The target is thioredoxin from Archangium, with the sequence: MATIEIGKDDFKDIVSKEGIVILHWWAVWCGPCHSFSPVFEQASEQYPDIRFGKIDIEKEPELADAFAVRSLPTVMALRDGLMLFERAGELSAAELEELIRQVRALDMNEVRQRVVELRSQQ

The starting binder, a nanobody numbered sequentially along its chain, is: QVQLVESGGGLVQAGDSLRLSCAASGRILILLAMGWFRQAPGKERERVASIQLTGGSTDYADSVKGRFTISRDNAKRTLYLQMNTLKPEDTAVYYCAAMLGDLDWYWGQGTQVTVSS

Co-folded model of the target and the binder:
Amino acid sequence: MATIEIGKDDFKDIVSKEGIVILHWWAVWCGPCHSFSPVFEQASEQYPDIRFGKIDIEKEPELADAFAVRSLPTVMALRDGLMLFERAGELSAAELEELIRQVRALDMNEVRQRVVELRSQQ
Amino acid sequence: QVQLVESGGGLVQAGDSLRLSCAASGRILILLAMGWFRQAPGKERERVASIQLTGGSTDYADSVKGRFTISRDNAKRTLYLQMNTLKPEDTAVYYCAAMLGDLDWYWGQGTQVTVSS
């Protein structure tokens, strides 16, 4: 599956659905973004069950502000609407593959239970 | 695999403020939450505040609500605890903690906060 261009109008639909989403926040002037883009595109072909989304921060300044994206590239990984990974800087192909492996291995019922347990209980 | 180093503790008087910092290093991929816990002598470790990666949702123990603020600087991989209006009962060792992909908390070494009356 090829990568998806994401904007403010479809962002929520793409990231809130069941399954894994990996986001690449980028801009034309970002040199390291151009180095990461082939790694990201190749992964999108290898993992067709995962949504790979690109967000151009020049076209989507409101999204970048909402998610406090201050450095490029920024990579995020979500599963079932929960953010599990966020890092400024590119990932190597090996790092991206390891991230995918760990996200796939999660028991999301247990993850959701632990997230609920973080809330205050007096 | 992960290292958490707290700083900013010390001896202060009741009513004073302190800001704790926690620098996170090492290999971190999946991160669900970070938090501050504390342990006073002879007592069990208790959660003080937590912040979820998703949406930045925060949660506080009732004993610190309105006085303490947790925050995170993702770019610096740093967690903060702003502690205002300190009381002697806030005296404890404060631990930074992170919940990783194995769903367990990983702890720092702790920093002492002592509040004299």

Every structure and binding outcome here is a computational prediction, and none has been measured.

## Design 1

Relative to the starting binder, Ile28→Val, Ala33→Phe, Gly55→Asp and Leu103→Phe were predicted to strengthen the association. In CDR1, where Ile28 had only grazed the target's Phe85, Val28 lay against its Glu95, Glu98 and Leu99 and made a backbone hydrogen bond to its Gln102. Phe33 reached the target's Arg114, Val115 and Leu118, which alanine had largely missed. In CDR2, Asp55 added a salt bridge to the target's Arg119. In CDR3, Phe103 kept leucine's contacts with the target's Glu110, Val111 and Arg114 and extended to Leu106 and Asp107.

The larger rings plausibly covered more surface, but the binder also shifted, losing a backbone hydrogen bond between its Leu31 and the target's Leu84, so no single swap could take the credit. This became the working design.

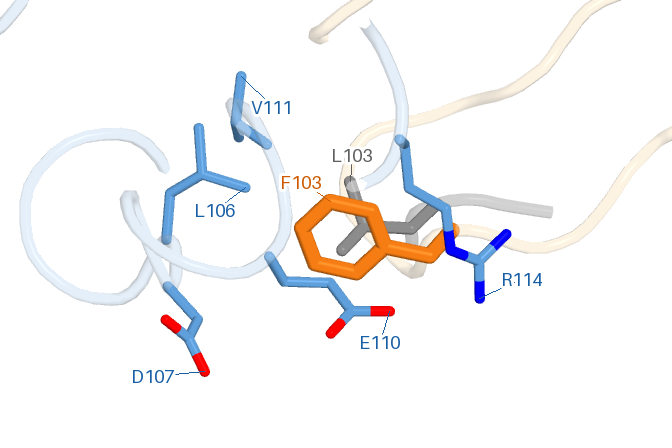
Leu103→Phe is shown with the old side chain in gray, the new one in orange, and the target's Leu106, Asp107, Glu110, Val111 and Arg114 in blue. Each close-up shows one of several predicted models, with close polar atoms joined by dashes; the text follows the consensus of the predictions, so the two can differ.

## Design 2

Leu29→Ala with Met99→Leu produced tighter predicted binding. The binder's position 29 was marginal to the interface before and after, and its Leu99 met the target's Arg114 as methionine had. The changes lay nearby: the binder's Leu31 regained its bond to the target's Leu84, Ile30 gained a backbone hydrogen bond to the target's Gln102, and Arg27 left the like-charged target Arg87. A smaller residue at 29 may have let CDR1 settle. Both swaps were carried forward.

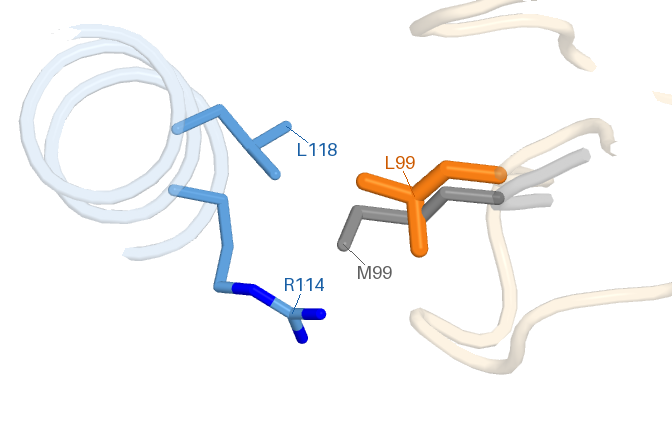
Met99→Leu is shown beside the target's Arg114 and Leu118.

## Design 3

Versus the working design, the variant with Leu31→Gly, Leu53→Val, Asp55→Tyr and Gly101→Thr was probably a much weaker binder. It could not be placed reliably on the target, so its contacts were unknown. The binder's Leu31 and Leu53 had both engaged the target strand spanning Met83 to Phe85, whereas positions 55 and 101 had made little contact. Flexible glycine and shorter valine may have loosened that attachment. The swaps were dropped.

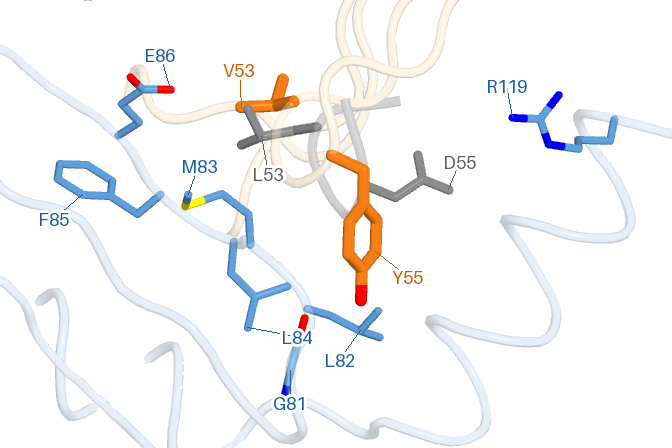
Leu53→Val and Asp55→Tyr are overlaid on the earlier pose, near the target's Met83, Leu84, Phe85 and Arg119.

## Design 4

With Ile30→Val and Trp105→Asp, the binder's modelled hold was far weaker. Valine, one carbon shorter, kept the target's Leu84 and Gln102 but lost Val103 and Leu106. Trp105 had rested against the target's Leu118, while aspartate, small and charged, found no lasting partner. The binder's Leu32, Thr54 and Phe103 lost interactions too. Either swap could have contributed, and neither was kept.

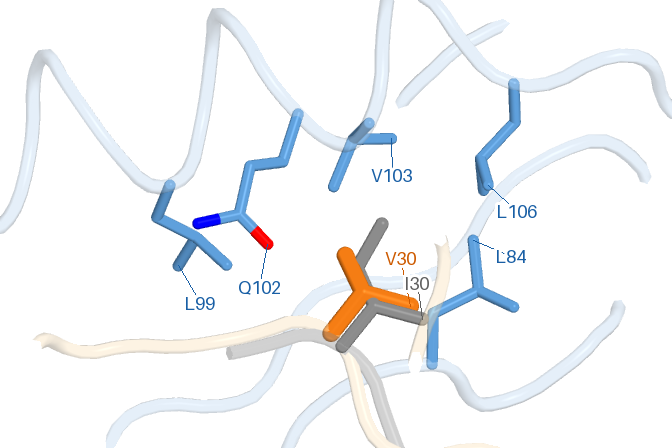
Ile30→Val is shown among the target's Leu84, Leu99, Gln102, Val103 and Leu106.

## Design 5

Together, Arg27→Leu, Phe33→His, Ser57→Lys and Phe103→His greatly weakened the predicted association. No dependable binding arrangement emerged. The binder's positions 27 and 57 had contributed little contact, but Phe33 had covered the target's Leu118, and Phe103 its Leu106, Val111 and neighbors. Histidine keeps a ring but is more polar, which may have suited these greasy surfaces poorly. The working design stood.

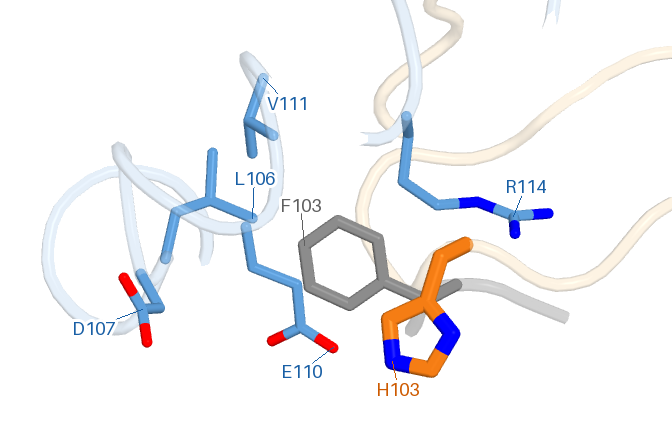
Phe103→His is shown with the target's Leu106, Glu110, Val111 and Arg114.

## Design 6

Ile30→Ser with Ser57→Asp gave much weaker computed binding. The complex was too uncertain to read. The binder's Ser57 had made no regular contact, whereas Ile30 had sat among the target's Leu84, Gln102, Val103 and Leu106. Putting a small hydroxyl group into that mostly hydrophobic site was the likelier problem, though the new charge at 57 could not be excluded. Both swaps were discarded.

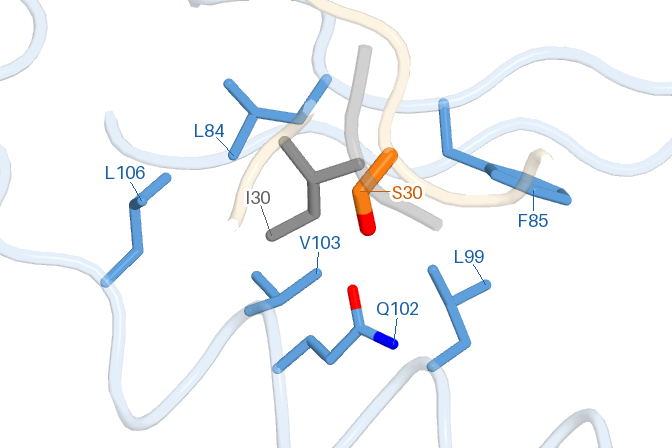
Ile30→Ser is superimposed on the earlier pose, among the target's Leu84, Gln102, Val103 and Leu106.

## Design 7

The Gln52→Trp, Leu53→Phe and Trp105→Ile variant was probably a weaker binder than the working design. Trp52 extended glutamine's contact with the target's Val115 to Leu118 and Arg119. However, the binder's Phe33 lost the target's Leu118, as did position 105, and Phe53 only brushed the target's Met83 where leucine had spanned Met83 to Phe85. The losses apparently outweighed the gain, and the variant was set aside.

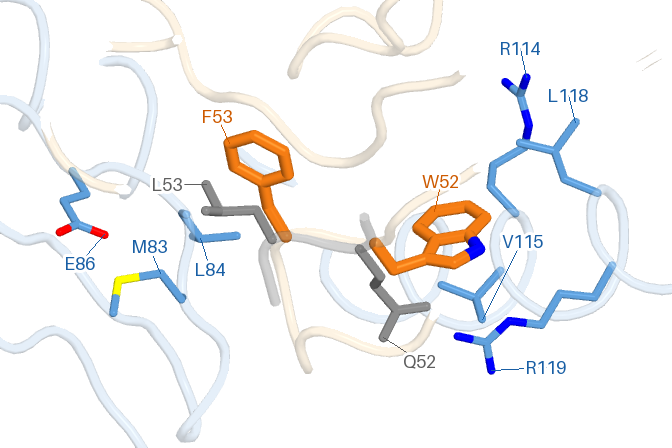
Gln52→Trp and Leu53→Phe are shown with the target's Met83, Leu84, Val115, Leu118 and Arg119.

## Design 8

With Arg27→His, Ile30→His, Gln52→Gly and Asp55→Gln, the predicted hold on the target was far weaker. The binder had no trustworthy placement. Its positions 27 and 55 had been peripheral, but glycine removed the side chain that met the target's Val115, and histidine brought polarity to Ile30's hydrophobic site. That echoed design 6 without isolating a cause. Nothing was retained.

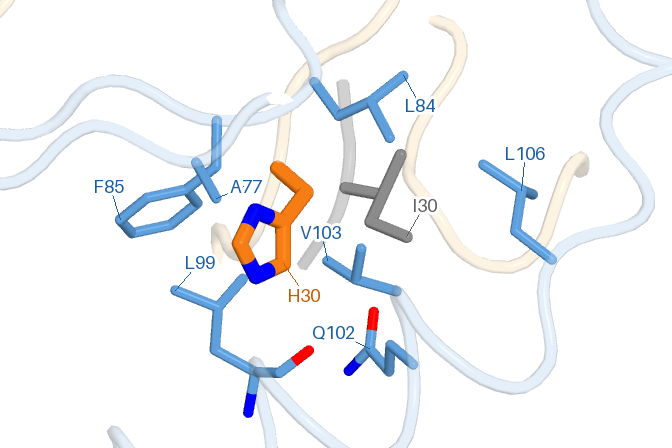
Ile30→His is laid onto the earlier pose, near the target's Leu84, Gln102, Val103 and Leu106.

## Design 9

Ile30→Val and Leu31→Val left the predicted association about the same. Val30 lost the target's Leu106 but held Leu84, Gln102 and Val103. Val31 preserved the hydrogen bond to the target's Leu84, which uses backbone atoms and need not depend on leucine. Since valine was tolerated at 30 here, Trp105→Asp became the stronger suspect in design 4. The working design was unchanged.

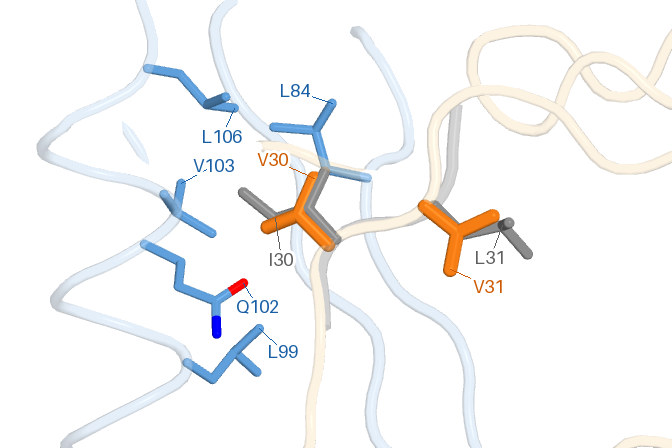
Ile30→Val and Leu31→Val are shown beside the target's Leu84, Gln102, Val103 and Leu106.

## Design 10

Leu31→Val, Gln52→Leu and Thr54→Val yielded tighter modelled binding. Val31 again kept its backbone bond. Leu52 retained glutamine's contact with the target's Val115 and added Arg119. Val54 gave up threonine's backbone hydrogen bond with the target's Met83, but kept Leu82 and reached Val115. Two polar CDR2 side chains had become hydrophobic beside a target valine, a plausible source of the gain. This became the working design, in which the binder's Asp55 again formed a salt bridge with the target's Arg119.

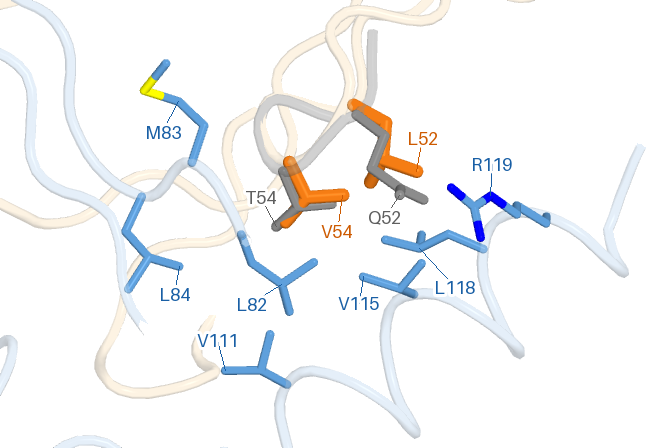
Thr54→Val and Gln52→Leu are shown with the target's Leu82, Met83, Val115 and Arg119.

## Design 11

The variant carrying Phe33→Tyr, Leu53→Met, Val54→Ala and Leu99→Ile was probably about as good a binder as the working design. Tyr33 still covered the target's Leu118, and Met53 kept its Met83 and Leu84 while losing Phe85. Ala54 exchanged side-chain contacts for the backbone bond to the target's Met83, and Ile99 moved from the target's Arg114 to Leu118. Several other contacts vanished, so the contacts did not fully explain the even result. The swaps were not adopted.

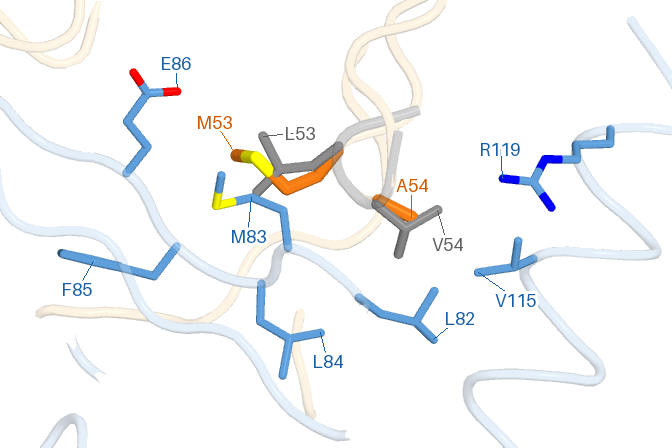
Leu53→Met and Val54→Ala are shown near the target's Leu82, Met83, Leu84, Phe85 and Val115.

## Design 12

With Ile30→Trp and Leu52→Pro, the binder's computed hold was much weaker. No credible complex was obtained. Tryptophan may have been too large for Ile30's site between the target's Leu84 and Leu106. Proline may equally have distorted CDR2, where Leu52 had met the target's Val115 and Arg119. Both were rejected.

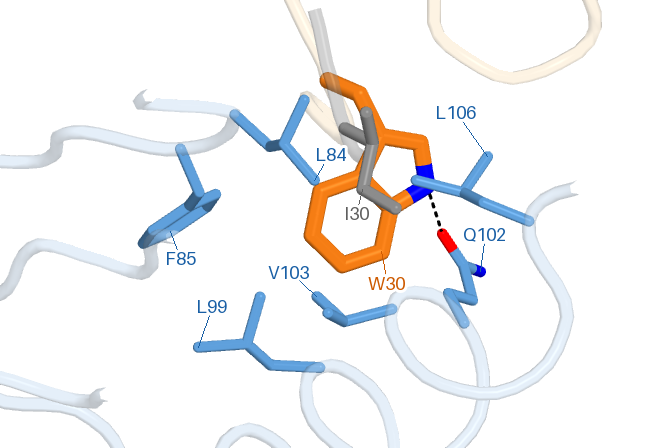
Ile30→Trp is shown among the target's Leu84, Gln102, Val103 and Leu106.

## Design 13

Relative to the working design, Leu53→Tyr, Val54→Ile and Asp55→Leu weakened the predicted association. Ile54 added contact with the target's Leu84, and Leu55 traded the salt bridge for nonpolar contact with the target's Val115 and Arg119. Tyr53 lost leucine's grip on the target strand, and the binder's Val31 lost its backbone bond there. As in design 7, a ring at 53 seemed to fit poorly. The swaps were dropped.

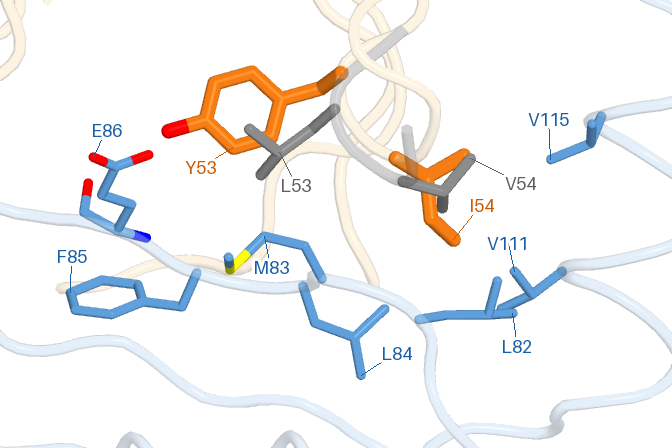
Val54→Ile and Leu53→Tyr are shown with the target's Leu82, Met83, Leu84, Phe85 and Val115.

## Design 14

Arg27→Lys, Leu32→Lys and Phe103→Asn produced far weaker predicted binding. The binder's Arg27 had by now formed a salt bridge with the target's Glu98, which lysine did not maintain despite its matching charge. Leu32 and Phe103 had both covered the target's Val111, while their replacements only skimmed that region. Charged and polar groups probably made poor substitutes on this hydrophobic patch. The working design stayed.

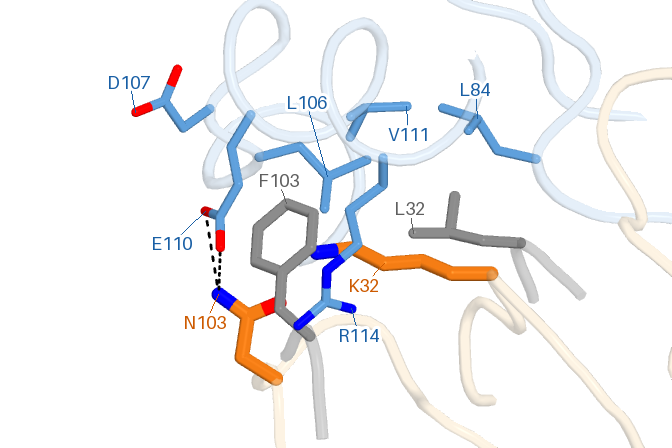
Phe103→Asn and Leu32→Lys are shown near the target's Leu106, Glu110, Val111 and Arg114.

## Design 15

The Leu52→Phe, Asp55→Ser and Phe103→Leu variant was probably a weaker binder than the working design. Phe52 added the target's Leu118 to leucine's contacts, but Ser55 offered the target's Arg119 only a hydrogen bond in place of a salt bridge. Leu103 kept the target's Glu110 and a backbone bond to Arg114, yet lost Leu106 and Val111. Undoing two gains of design 1 was consistent with their having helped. None of these swaps was kept.

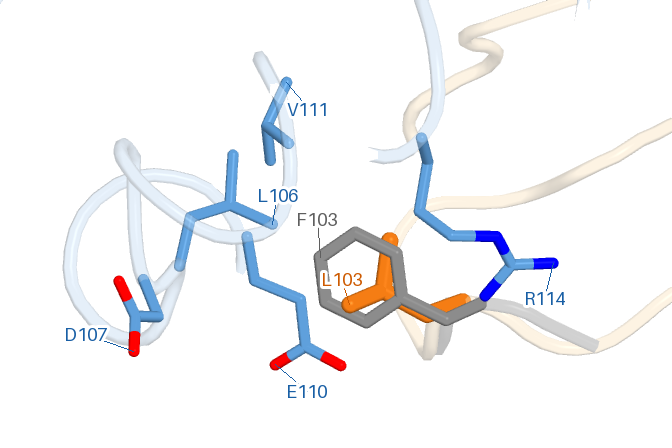
Phe103→Leu is shown with the target's Leu106, Glu110, Val111 and Arg114.

## Design 16

With Arg27→Asn, Val28→Tyr and Val54→Leu, the modelled hold was far weaker. Leu54 added the target's Leu84 and Val111 and the backbone bond to Met83. In CDR1, however, Asn27 lost the salt bridge, Tyr28 lost valine's contacts with the target's Phe85 and the helix around Leu99, and Ile30 lost its bond to the target's Gln102. Tyrosine's bulk may have dislodged the loop. The variant was discarded.

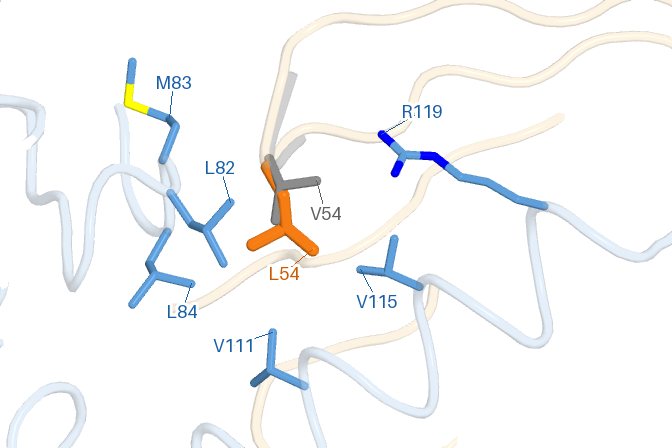
Val54→Leu is shown among the target's Leu82, Met83, Leu84, Val111 and Val115.

## Design 17

Ala29→Leu, Leu32→Asn, Leu52→Ile and Leu53→Ser greatly weakened the predicted association. The binder's position was left unresolved. Leucine at 29 had been compatible with earlier complexes, and isoleucine kept 52 hydrophobic. Suspicion therefore fell on the polar replacements for Leu32 and Leu53, which had covered the target's Val111 and Met83 to Phe85, respectively. The swaps were not kept.

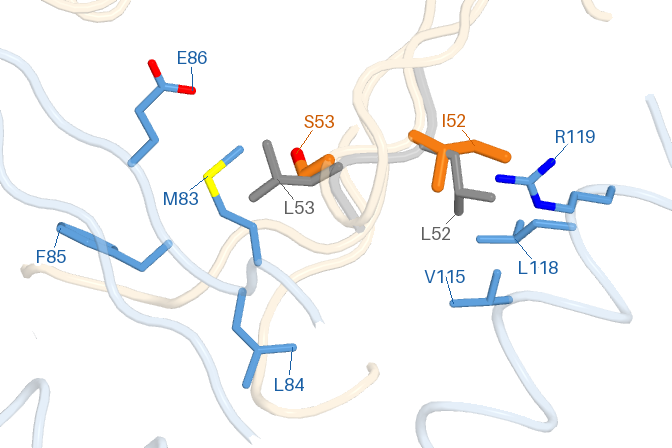
Leu53→Ser and Leu52→Ile are shown near the target's Met83, Leu84, Phe85, Val115 and Arg119.

## What the predictions favored

Design 10, which accumulated the swaps of designs 1, 2 and 10, was the best overall. It had a confidently modelled interface and was predicted to bind far better than the starting nanobody.

Its sequence is: QVQLVESGGGLVQAGDSLRLSCAASGRVAIVLFMGWFRQAPGKERERVASILLVDGSTDYADSVKGRFTISRDNAKRTLYLQMNTLKPEDTAVYYCAALLGDFDWYWGQGTQVTVSS

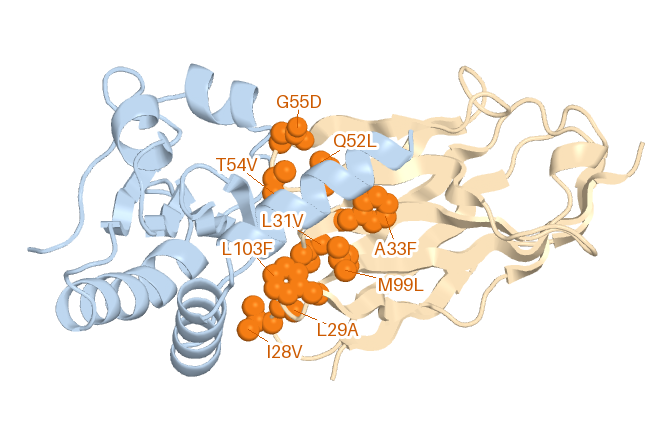
The whole final complex is shown with the target in pale blue, the binder in pale orange and the side chains that differ from the start as orange spheres.

Because swaps always came in groups, preferences at single positions remained inferences. The predictions favored hydrophobic coverage of the target's Leu82 to Phe85 strand and the neighboring helices. On the binder, that meant compact aliphatic side chains at 28 and 30, with position 31 holding a backbone hydrogen bond to the target's Leu84. It also meant leucine at 32 and phenylalanine at 103 over the target's Val111, and aromatic rings at 33 and 105 against its Leu118. In CDR2, Leu52 and Val54 suited the target's Val115, while leucine, or possibly methionine, at 53 suited the strand.

Complementary charges accompanied this core: the binder's Asp55 paired with the target's Arg119, its Arg27 with the target's Glu98, and its framework Arg72, never varied, with the target's Glu86.

The predictions argued against polar or charged side chains at the binder's 30, 32, 53, 103 and 105, and against bulky rings at 28, 30 and 53. They also discouraged trading the CDR1 and strand contacts for extra packing elsewhere.